The target is the ribonuclease E inhibitor RraB from Actinomycetes: MGWSLRTMLSRFDRRPIDPEERSPQLGLKYKDLMLLDAIQKQGGDLLAPRHVLHYLYFASSGAAARARDELVAAGWHAQARDPLSEYPDQWGVVAEQHDVVLEPDFVRTATDLMEAVAARGDGEYDGWEASA

The starting binder is a 124-residue nanobody, numbered sequentially rather than by an antibody scheme: QVQLVESGGGSVQAGGSLRLSCAASGSISSISTMAWFRQAPGKGREGVAVISLGTYYADAVKGRFTISQDNAKNTLYLQMNSLKPEDTAMYYCAAARAVLLGKRLFSTDSYDYWGQGTQVTVSS

A model of the two together, with the target as the first chain:
């Protein structure tokens, strides 16, 4: 078994996928569907409980701290983080939950919340990951 | 349990080309993201190009460098064209088990496995 094939380019009879566009069937962004597909292809059972992490970034430590508090109030375990060395002017927030199943409704609700929290702090929602 | 071995580095004059290779072995079925990073003397390690759900490039190399992979050979490539003296660096292959997105694509902290590096020197 070699490398994962990461090209998802459609044939001529399929339009290119905008990863920010939402699937009409599930209301999930295509990038989130692609992430779910990649997790499943790695031998994962999407019904298995997982540790989920979401990443947000803000222009100040104060904005990050307020976003962290907002996410804690929403039931997430959230921590403010110092900037990544590659992005020294962006303060991070990591929001996590344990023992969750990656159902489409959960993913949609979680990602919508993270986007809303990021927007309120003039920050950026940078996506999520999950592990078993 | 993943070993990454880079090759193809060397010295070249500005405007020249080089192709780097990274051979992967071990538990490679667990890898979802592959990348090239580089480190110039006295500077931090920085991301160059990544294959994850798509291909992503640092602004400094867009249009000049191309990342690709050959699944049959378990090998990652970096084609470097129109080389400049500022491209001089040790180039590292990196791999992650997670499907990386966003800022994590170019963050050294997000990668689980690293090669030893191959030197690229571009003379003016």
């Amino acid at each position: 078994m070699g490398w994962s094939l990461r090209t998802m380019l459609s044939r001529f009879d399929r339009r290119p996928i905008d990863p920010e566009e939402r699937s009409p069937q599930l209301g999930l962004k295509y990038k989130d569907l692609m992430l779910l597909d990649a997790i499943q292809k790695q031998g994962g059972d999407l019904l298995a409980p997982r540790h989920v992490l979401h990443y947000l970034y803000f222009a100040s430590s104060g904005a990050a701290a307020r976003a962290r508090d907002e996410l804690v109030a929403a039931g997430w375990h959230a921590q403010a983080r110092d900037p990544l060395s590659e992005y020294p002017d962006q303060w991070g927030v990591v929001a996590e939950q344990h023992d969750v199943v990656l159902e489409p409704d959960f993913v949609r609700t979680a990602t919508d919340l993270m986007e809303a929290v990021a927007a309120r702090g003039d920050g950026e929602y940078d996506g999520w990951e999950a592990s078993a | 349990q993943v070993q990454l071995v880079e090759s193809g580095g060397g010295s070249v004059q500005a405007g020249g080309s080089l192709r780097l290779s990274c051979a992967a072995s071990g538990s490679i079925s667990s890898i979802s993201t592959m990348a090239w990073f580089r480190q110039a003397p006295g500077k931090g390690r920085e991301g160059v190009a990544v294959i994850s759900l798509g291909t992503y490039y640092a602004d400094a190399v867009k249009g000049r460098f191309t990342i690709s992979q050959d699944n049959a050979k378990n090998t990652l490539y970096l084609q470097m064209n129109s080389l400049k003296p500022e491209d001089t660096a040790m180039y590292y292959c990196a791999a992650a088990r997670a499907v990386l997105l966003g800022k994590r694509l170019f963050s050294t902290d997000s990668y689980d496995y690293w090669g030893q590096g191959t030197q690229v020197t571009v003379s003016s």

The site joins a helical patch, including target M34, L35 and Q42, to strands and a loop rich in tyrosines and acidic residues. Binder S32 in CDR1, L53 in CDR2 and V99 in CDR3 meet the helical patch. Further along CDR3, K103 and R104 form salt bridges with target E124 and E129, respectively. All structures here are modelled, and the effects on binding are predicted from them rather than measured.

The first round combines the binder substitutions S32→A and R104→F, and predicted affinity is far lower. Serine had hydrogen-bonded to target Q42, while arginine lay against target Y55 and paired with E129. Neither new side chain can supply those polar interactions, and the variant has no reliable modelled placement. The two effects cannot be separated, and the starting sequence remains the working design.

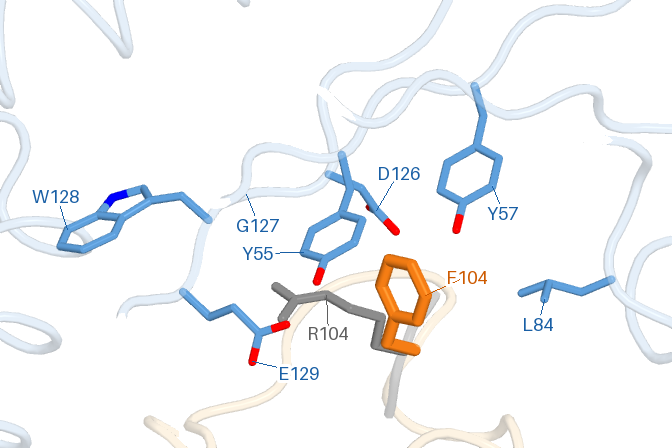
R104→F is shown with the old side chain gray, the new one orange, and target residues, including Y55 and E129, blue. The close-ups each come from a single predicted structure, whose polar contacts are dashed; the text counts only contacts that most of the models share.

With V99→F, the binder comes out ahead in the prediction. Valine reached only target L35, whereas the phenyl ring extends over L35, A38, I39 and Q42, and probably gains by covering more nonpolar helix surface. Binder I31 also acquires a backbone hydrogen bond to target Q42, and binder L53 moves from target M34 to L35. F99 enters the working design.

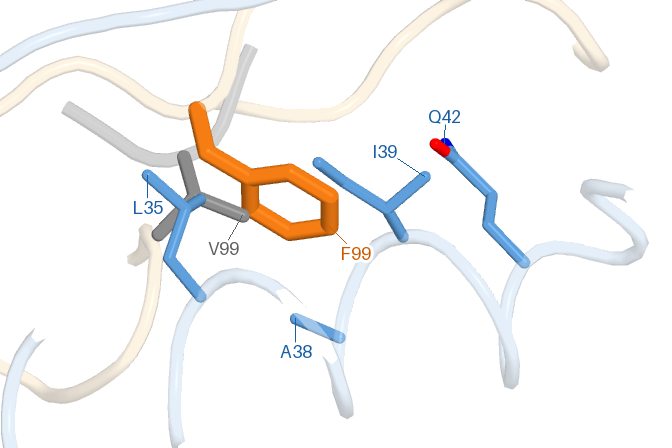
V99→F is shown beside target L35, A38, I39 and Q42.

L101→N leaves predicted affinity about the same. Leucine only grazed target L35, D126 and W128. Asparagine hydrogen-bonds to the W128 backbone, and binder R104 gains a hydrogen bond to target Y55, but the cost of removing water from polar groups may cancel the benefit. Leucine stays.

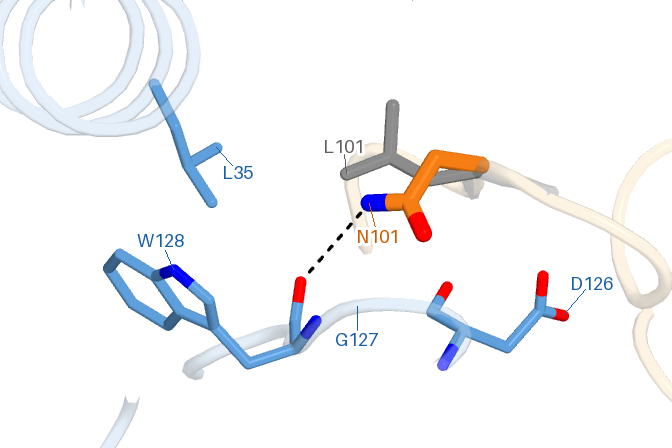
L101→N appears with target L35, D126, G127 and W128.

Next comes F106→D, which falls far behind in the prediction and is dropped. The ring made only marginal contact with target E86, yet the variant cannot be placed with confidence. A carboxylate beside E86 may be repelled, or CDR3 may need a nonpolar residue here to hold its shape.

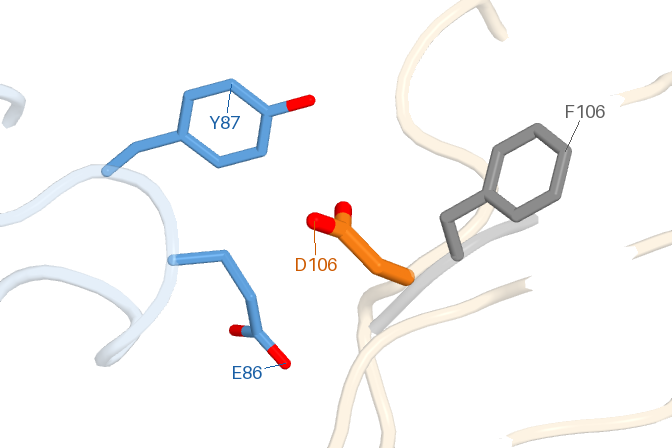
F106→D is drawn near target E86 and Y87.

When L53→F and R104→P are made together, predicted affinity is much lower. Leucine had rested on target L35, and arginine had engaged target Y55 and E129. No dependable binding arrangement emerges, so this round cannot apportion the loss. Neither substitution is kept.

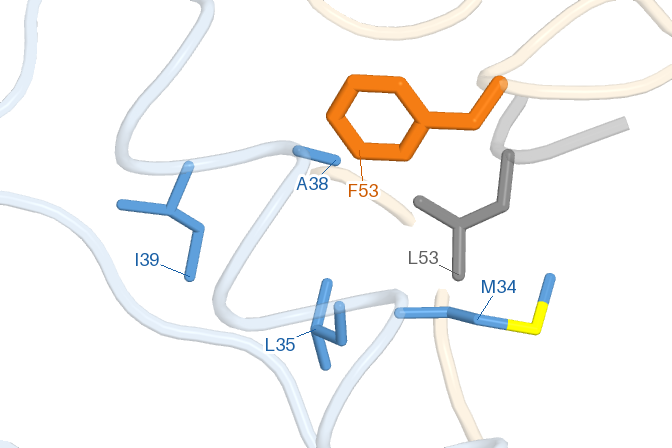
L53→F is laid onto the earlier design's pose beside target M34, L35, A38 and I39.

R104→P alone comes out far behind in the prediction, again without a convincing placement. Proline can reproduce neither the packing against target Y55 nor the salt bridge to E129, and it constrains the loop backbone. This substitution could account for the previous round by itself, leaving the effect of L53→F unknown. Arginine is retained.

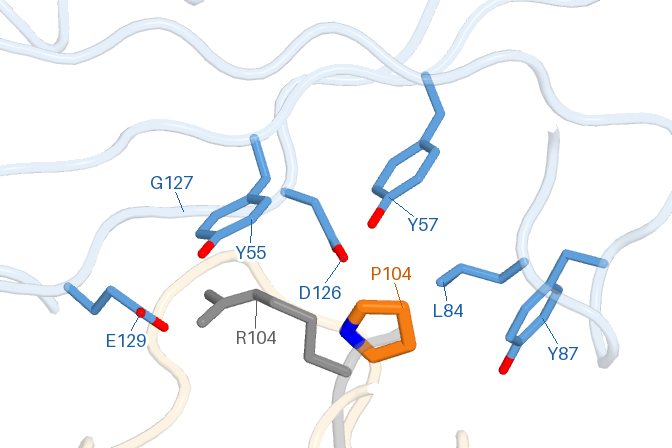
R104→P is laid onto the earlier design's pose among target residues including Y55 and E129.

For F99→M, predicted affinity is lower. Methionine keeps target L35 but gives up A38, I39 and Q42. Binder I31 loses its bond to Q42, and binder L53 slides from L35 to target K31 and M34. A flexible nonpolar chain apparently cannot replace the broad face of the ring, so F99 stays.

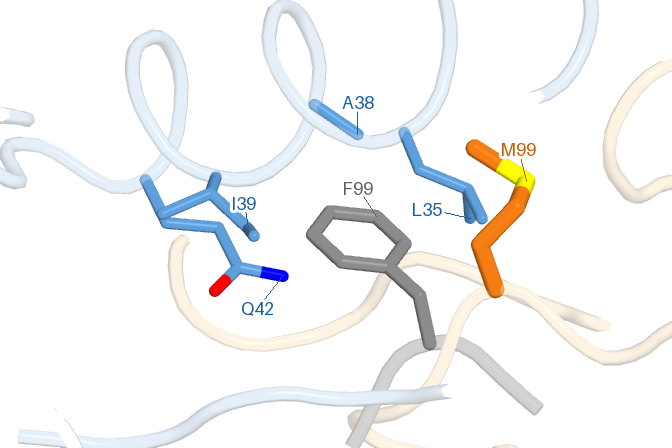
F99→M is seen against target L35, A38, I39 and Q42.

The pair L100→A and T108→E comes out behind in the prediction. Leucine's glancing contact with target E129 disappears, as does the backbone hydrogen bond from binder position 108 to target E86, although binder K103 gains a hydrogen bond to target Q90. Lost bulk or added negative charge near an acidic surface could be responsible. Both are discarded.

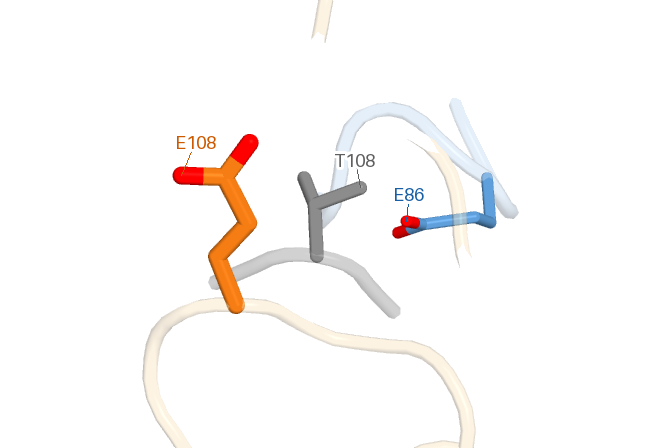
T108→E is shown with target E86.

K103→Y with S107→V gives far lower predicted affinity. Tyrosine preserves lysine's contacts with target Y57, Y87, Q90 and D126, but replaces the E124 salt bridge with a hydrogen bond. Valine extends serine's packing from target L84 to E86 and Y87, while the binder shifts and its F99 loses target I39. The lost charge and displacement may outweigh the added packing, though neither substitution is isolated. The working design stands.

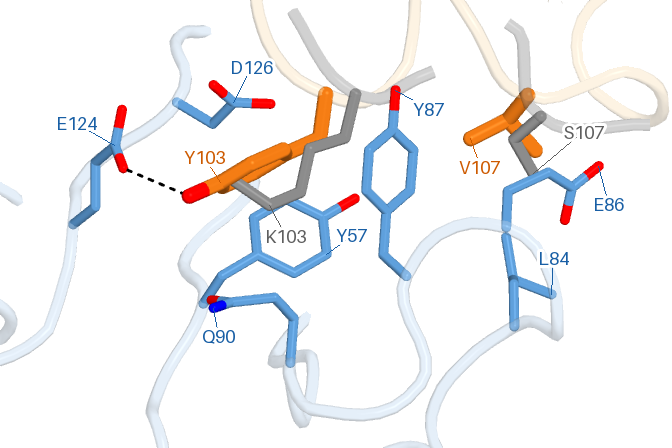
K103→Y and S107→V appear among target Y57, L84, E86, Y87, Q90, E124 and D126.

After S29→N, the prediction is essentially level. Both side chains merely brush target Q42, consistent with a peripheral position in CDR1, and serine remains.

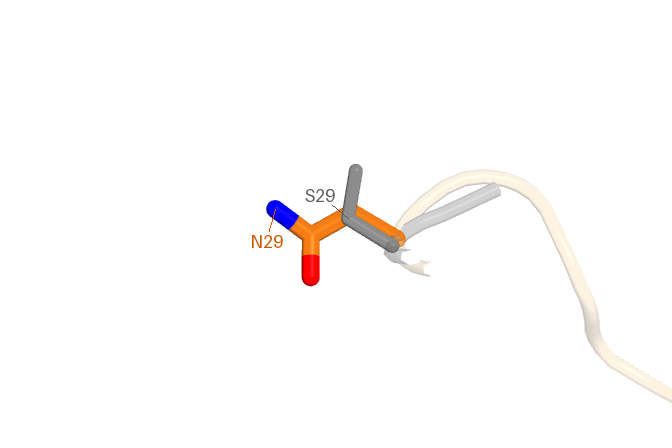
S29→N is shown with no target residue close enough to draw.

F99→W together with L100→H puts the binder far behind in the prediction. Tryptophan keeps target L35 and A38 but loses I39 and Q42, and binder L53 leaves L35. Histidine, like leucine, scarcely reaches target E129. The larger indole may fit the helix poorly, or histidine may disturb the loop. Neither is carried forward.

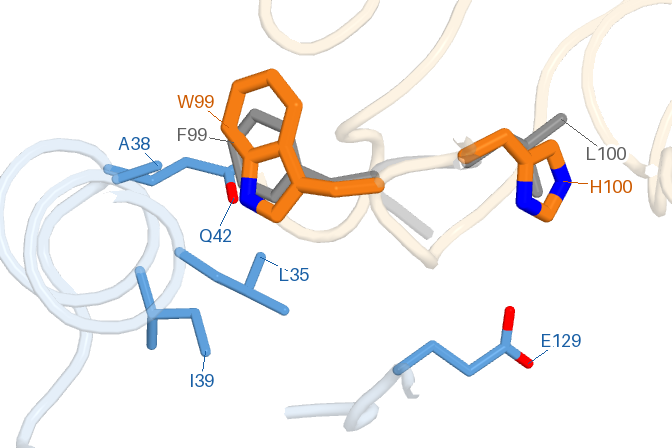
F99→W and L100→H are drawn with target L35, A38, I39, Q42 and E129.

With A98→R, predicted affinity hardly moves. Arginine retains alanine's packing against target E129 and adds a salt bridge to it. That carboxylate already pairs with binder R104, so another positive partner may offer little. The substitution is set aside.

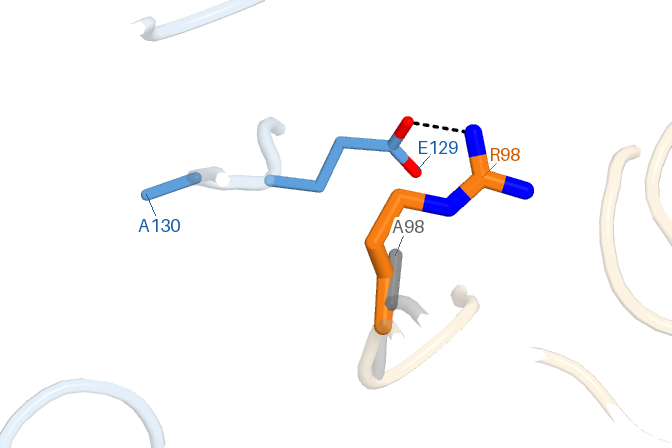
A98→R is seen beside target E129 and A130.

At the same position, A98→V comes out ahead in the prediction and joins the working design. Valine lies against target E129 just as alanine did, so the contacts do not explain the gain. Its branched side chain may fill space more closely or steady the loop.

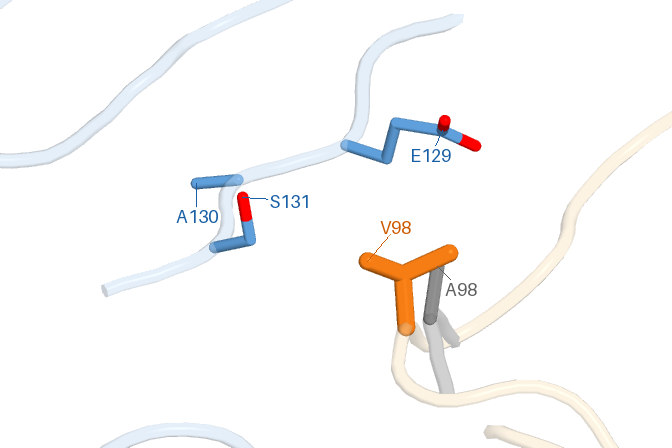
A98→V is shown with target E129, A130 and S131.

The next round pairs L101→T with G102→Q, and predicted affinity is higher. Where leucine made only light contact, threonine packs along target D126, G127, W128 and E129, with backbone and side-chain hydrogen bonds to E129. Binder position 102 goes from skimming D126 to forming a backbone hydrogen bond with it, and binder R104 now also packs against E129. Closer pairing with this strand seems to outweigh the loss of binder S107's contacts with target L84 and E86 and of binder K103's packing against target Q90. Both substitutions are kept, and neither can be credited alone.

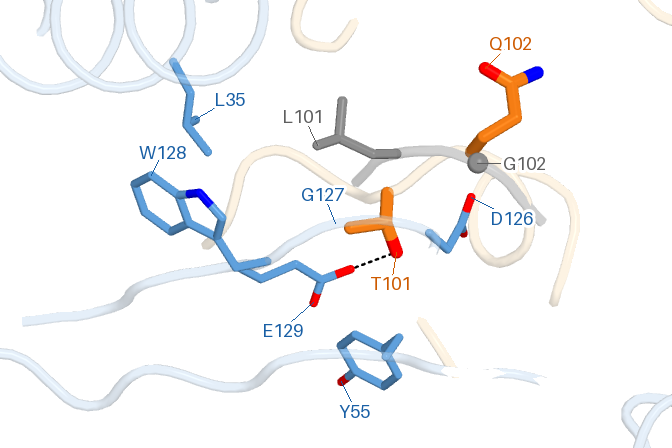
L101→T and G102→Q appear with target L35, Y55 and D126 through E129.

For L100→Y, predicted affinity is far lower. Tyrosine settles against target E129, which leucine hardly touched, but binder T101 loses its packing and hydrogen bonds to that residue. The new contact appears to displace more valuable ones, and leucine stays.

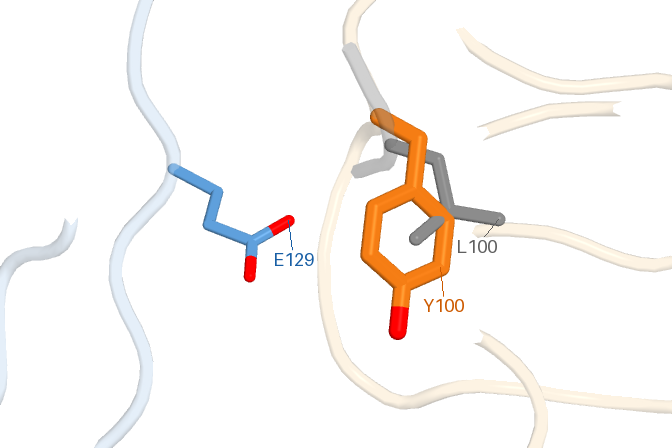
L100→Y is drawn beside target E129.

S52→L comes out about even in the prediction and is not adopted. Neither residue holds a lasting contact with the target. Elsewhere, binder V98 gains target A130 while binder L53 loses target L35, changes that may offset each other.

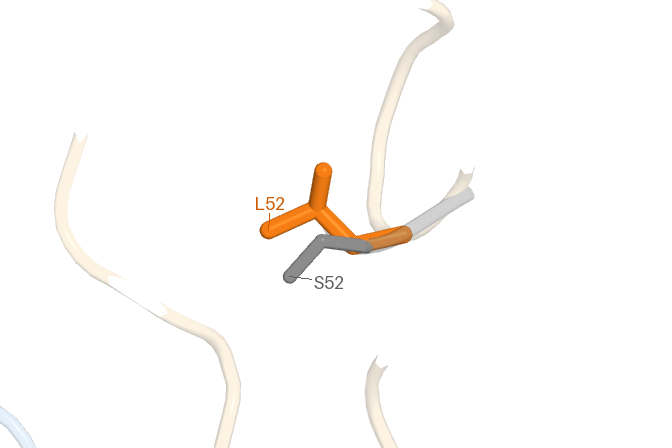
S52→L is shown without target residues, none being near enough to draw.

F106→I makes little difference to predicted affinity. Isoleucine rests against target E86 and Y87, where phenylalanine only skirted E86. Set beside the aspartate result, this suggests that nonpolar character matters more here than a ring. The working design keeps F106.

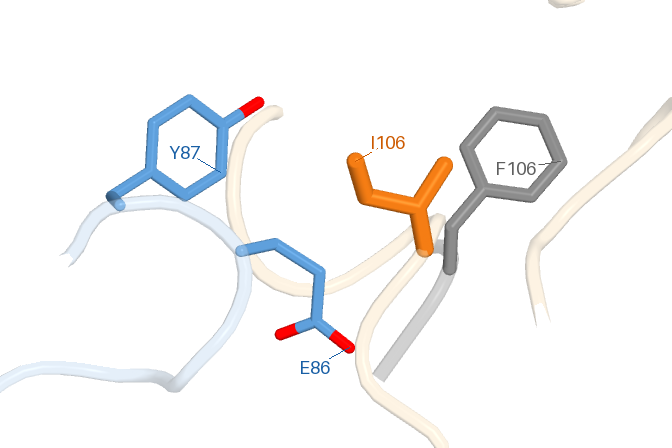
F106→I appears next to target E86 and Y87.

With F99→Y, predicted affinity is about unchanged. Tyrosine preserves the packing against target L35, A38 and I39, and meets Q42 through a hydrogen bond instead. Binder S29 also gains a backbone bond to Q42, and binder V98 reaches target A130. The shared six-membered ring seems to supply most of the benefit, and F99 remains.

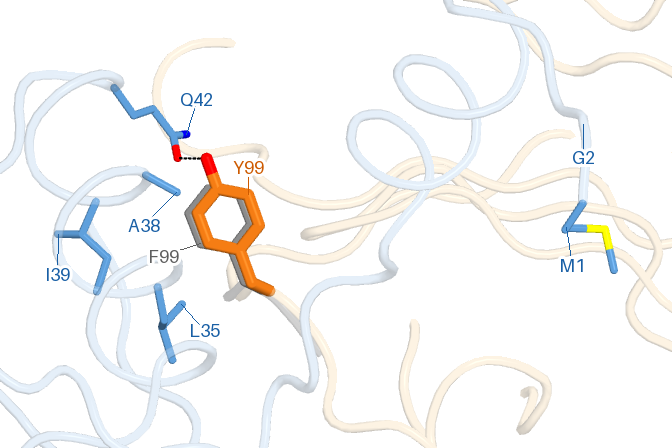
F99→Y is shown with target M1, G2, L35, A38, I39 and Q42.

The best design carries A98→V, V99→F, L101→T and G102→Q, and has a confidently modelled interface and far higher predicted affinity than the start: QVQLVESGGGSVQAGGSLRLSCAASGSISSISTMAWFRQAPGKGREGVAVISLGTYYADAVKGRFTISQDNAKNTLYLQMNSLKPEDTAMYYCAAARVFLTQKRLFSTDSYDYWGQGTQVTVSS

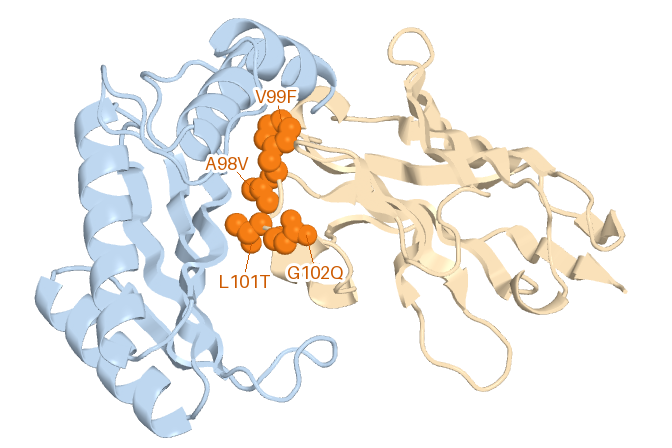
The whole final complex is shown with the target pale blue, the binder pale orange, and side chains that differ from the start as orange spheres.

Against RraB, the predictions favor a CDR3 that covers the helical patch and follows the acidic strand closely. Binder position 99 is best served by phenylalanine or tyrosine over target L35, A38 and I39, with binder L53 alongside and binder I31 and S32 hydrogen-bonding to target Q42. At the strand, they favor a compact valine at binder position 98 and the T101 and Q102 pair, which bonds to target E129 and D126. They also favor keeping binder K103 and R104 as positive partners for target E124 and E129, leucine at 100, and a nonpolar residue at 106.

The substitutions to avoid, by prediction, are methionine at 99, tyrosine at 100, proline at 104 and aspartate at 106. Tryptophan at 99, aromatic residues at 103 or 104, and glutamate at 108 are suspect, though seen only in pairs. An added hydrogen bond or salt bridge often leaves predicted affinity unchanged, so each new contact is best judged together with what its neighbours gain or lose.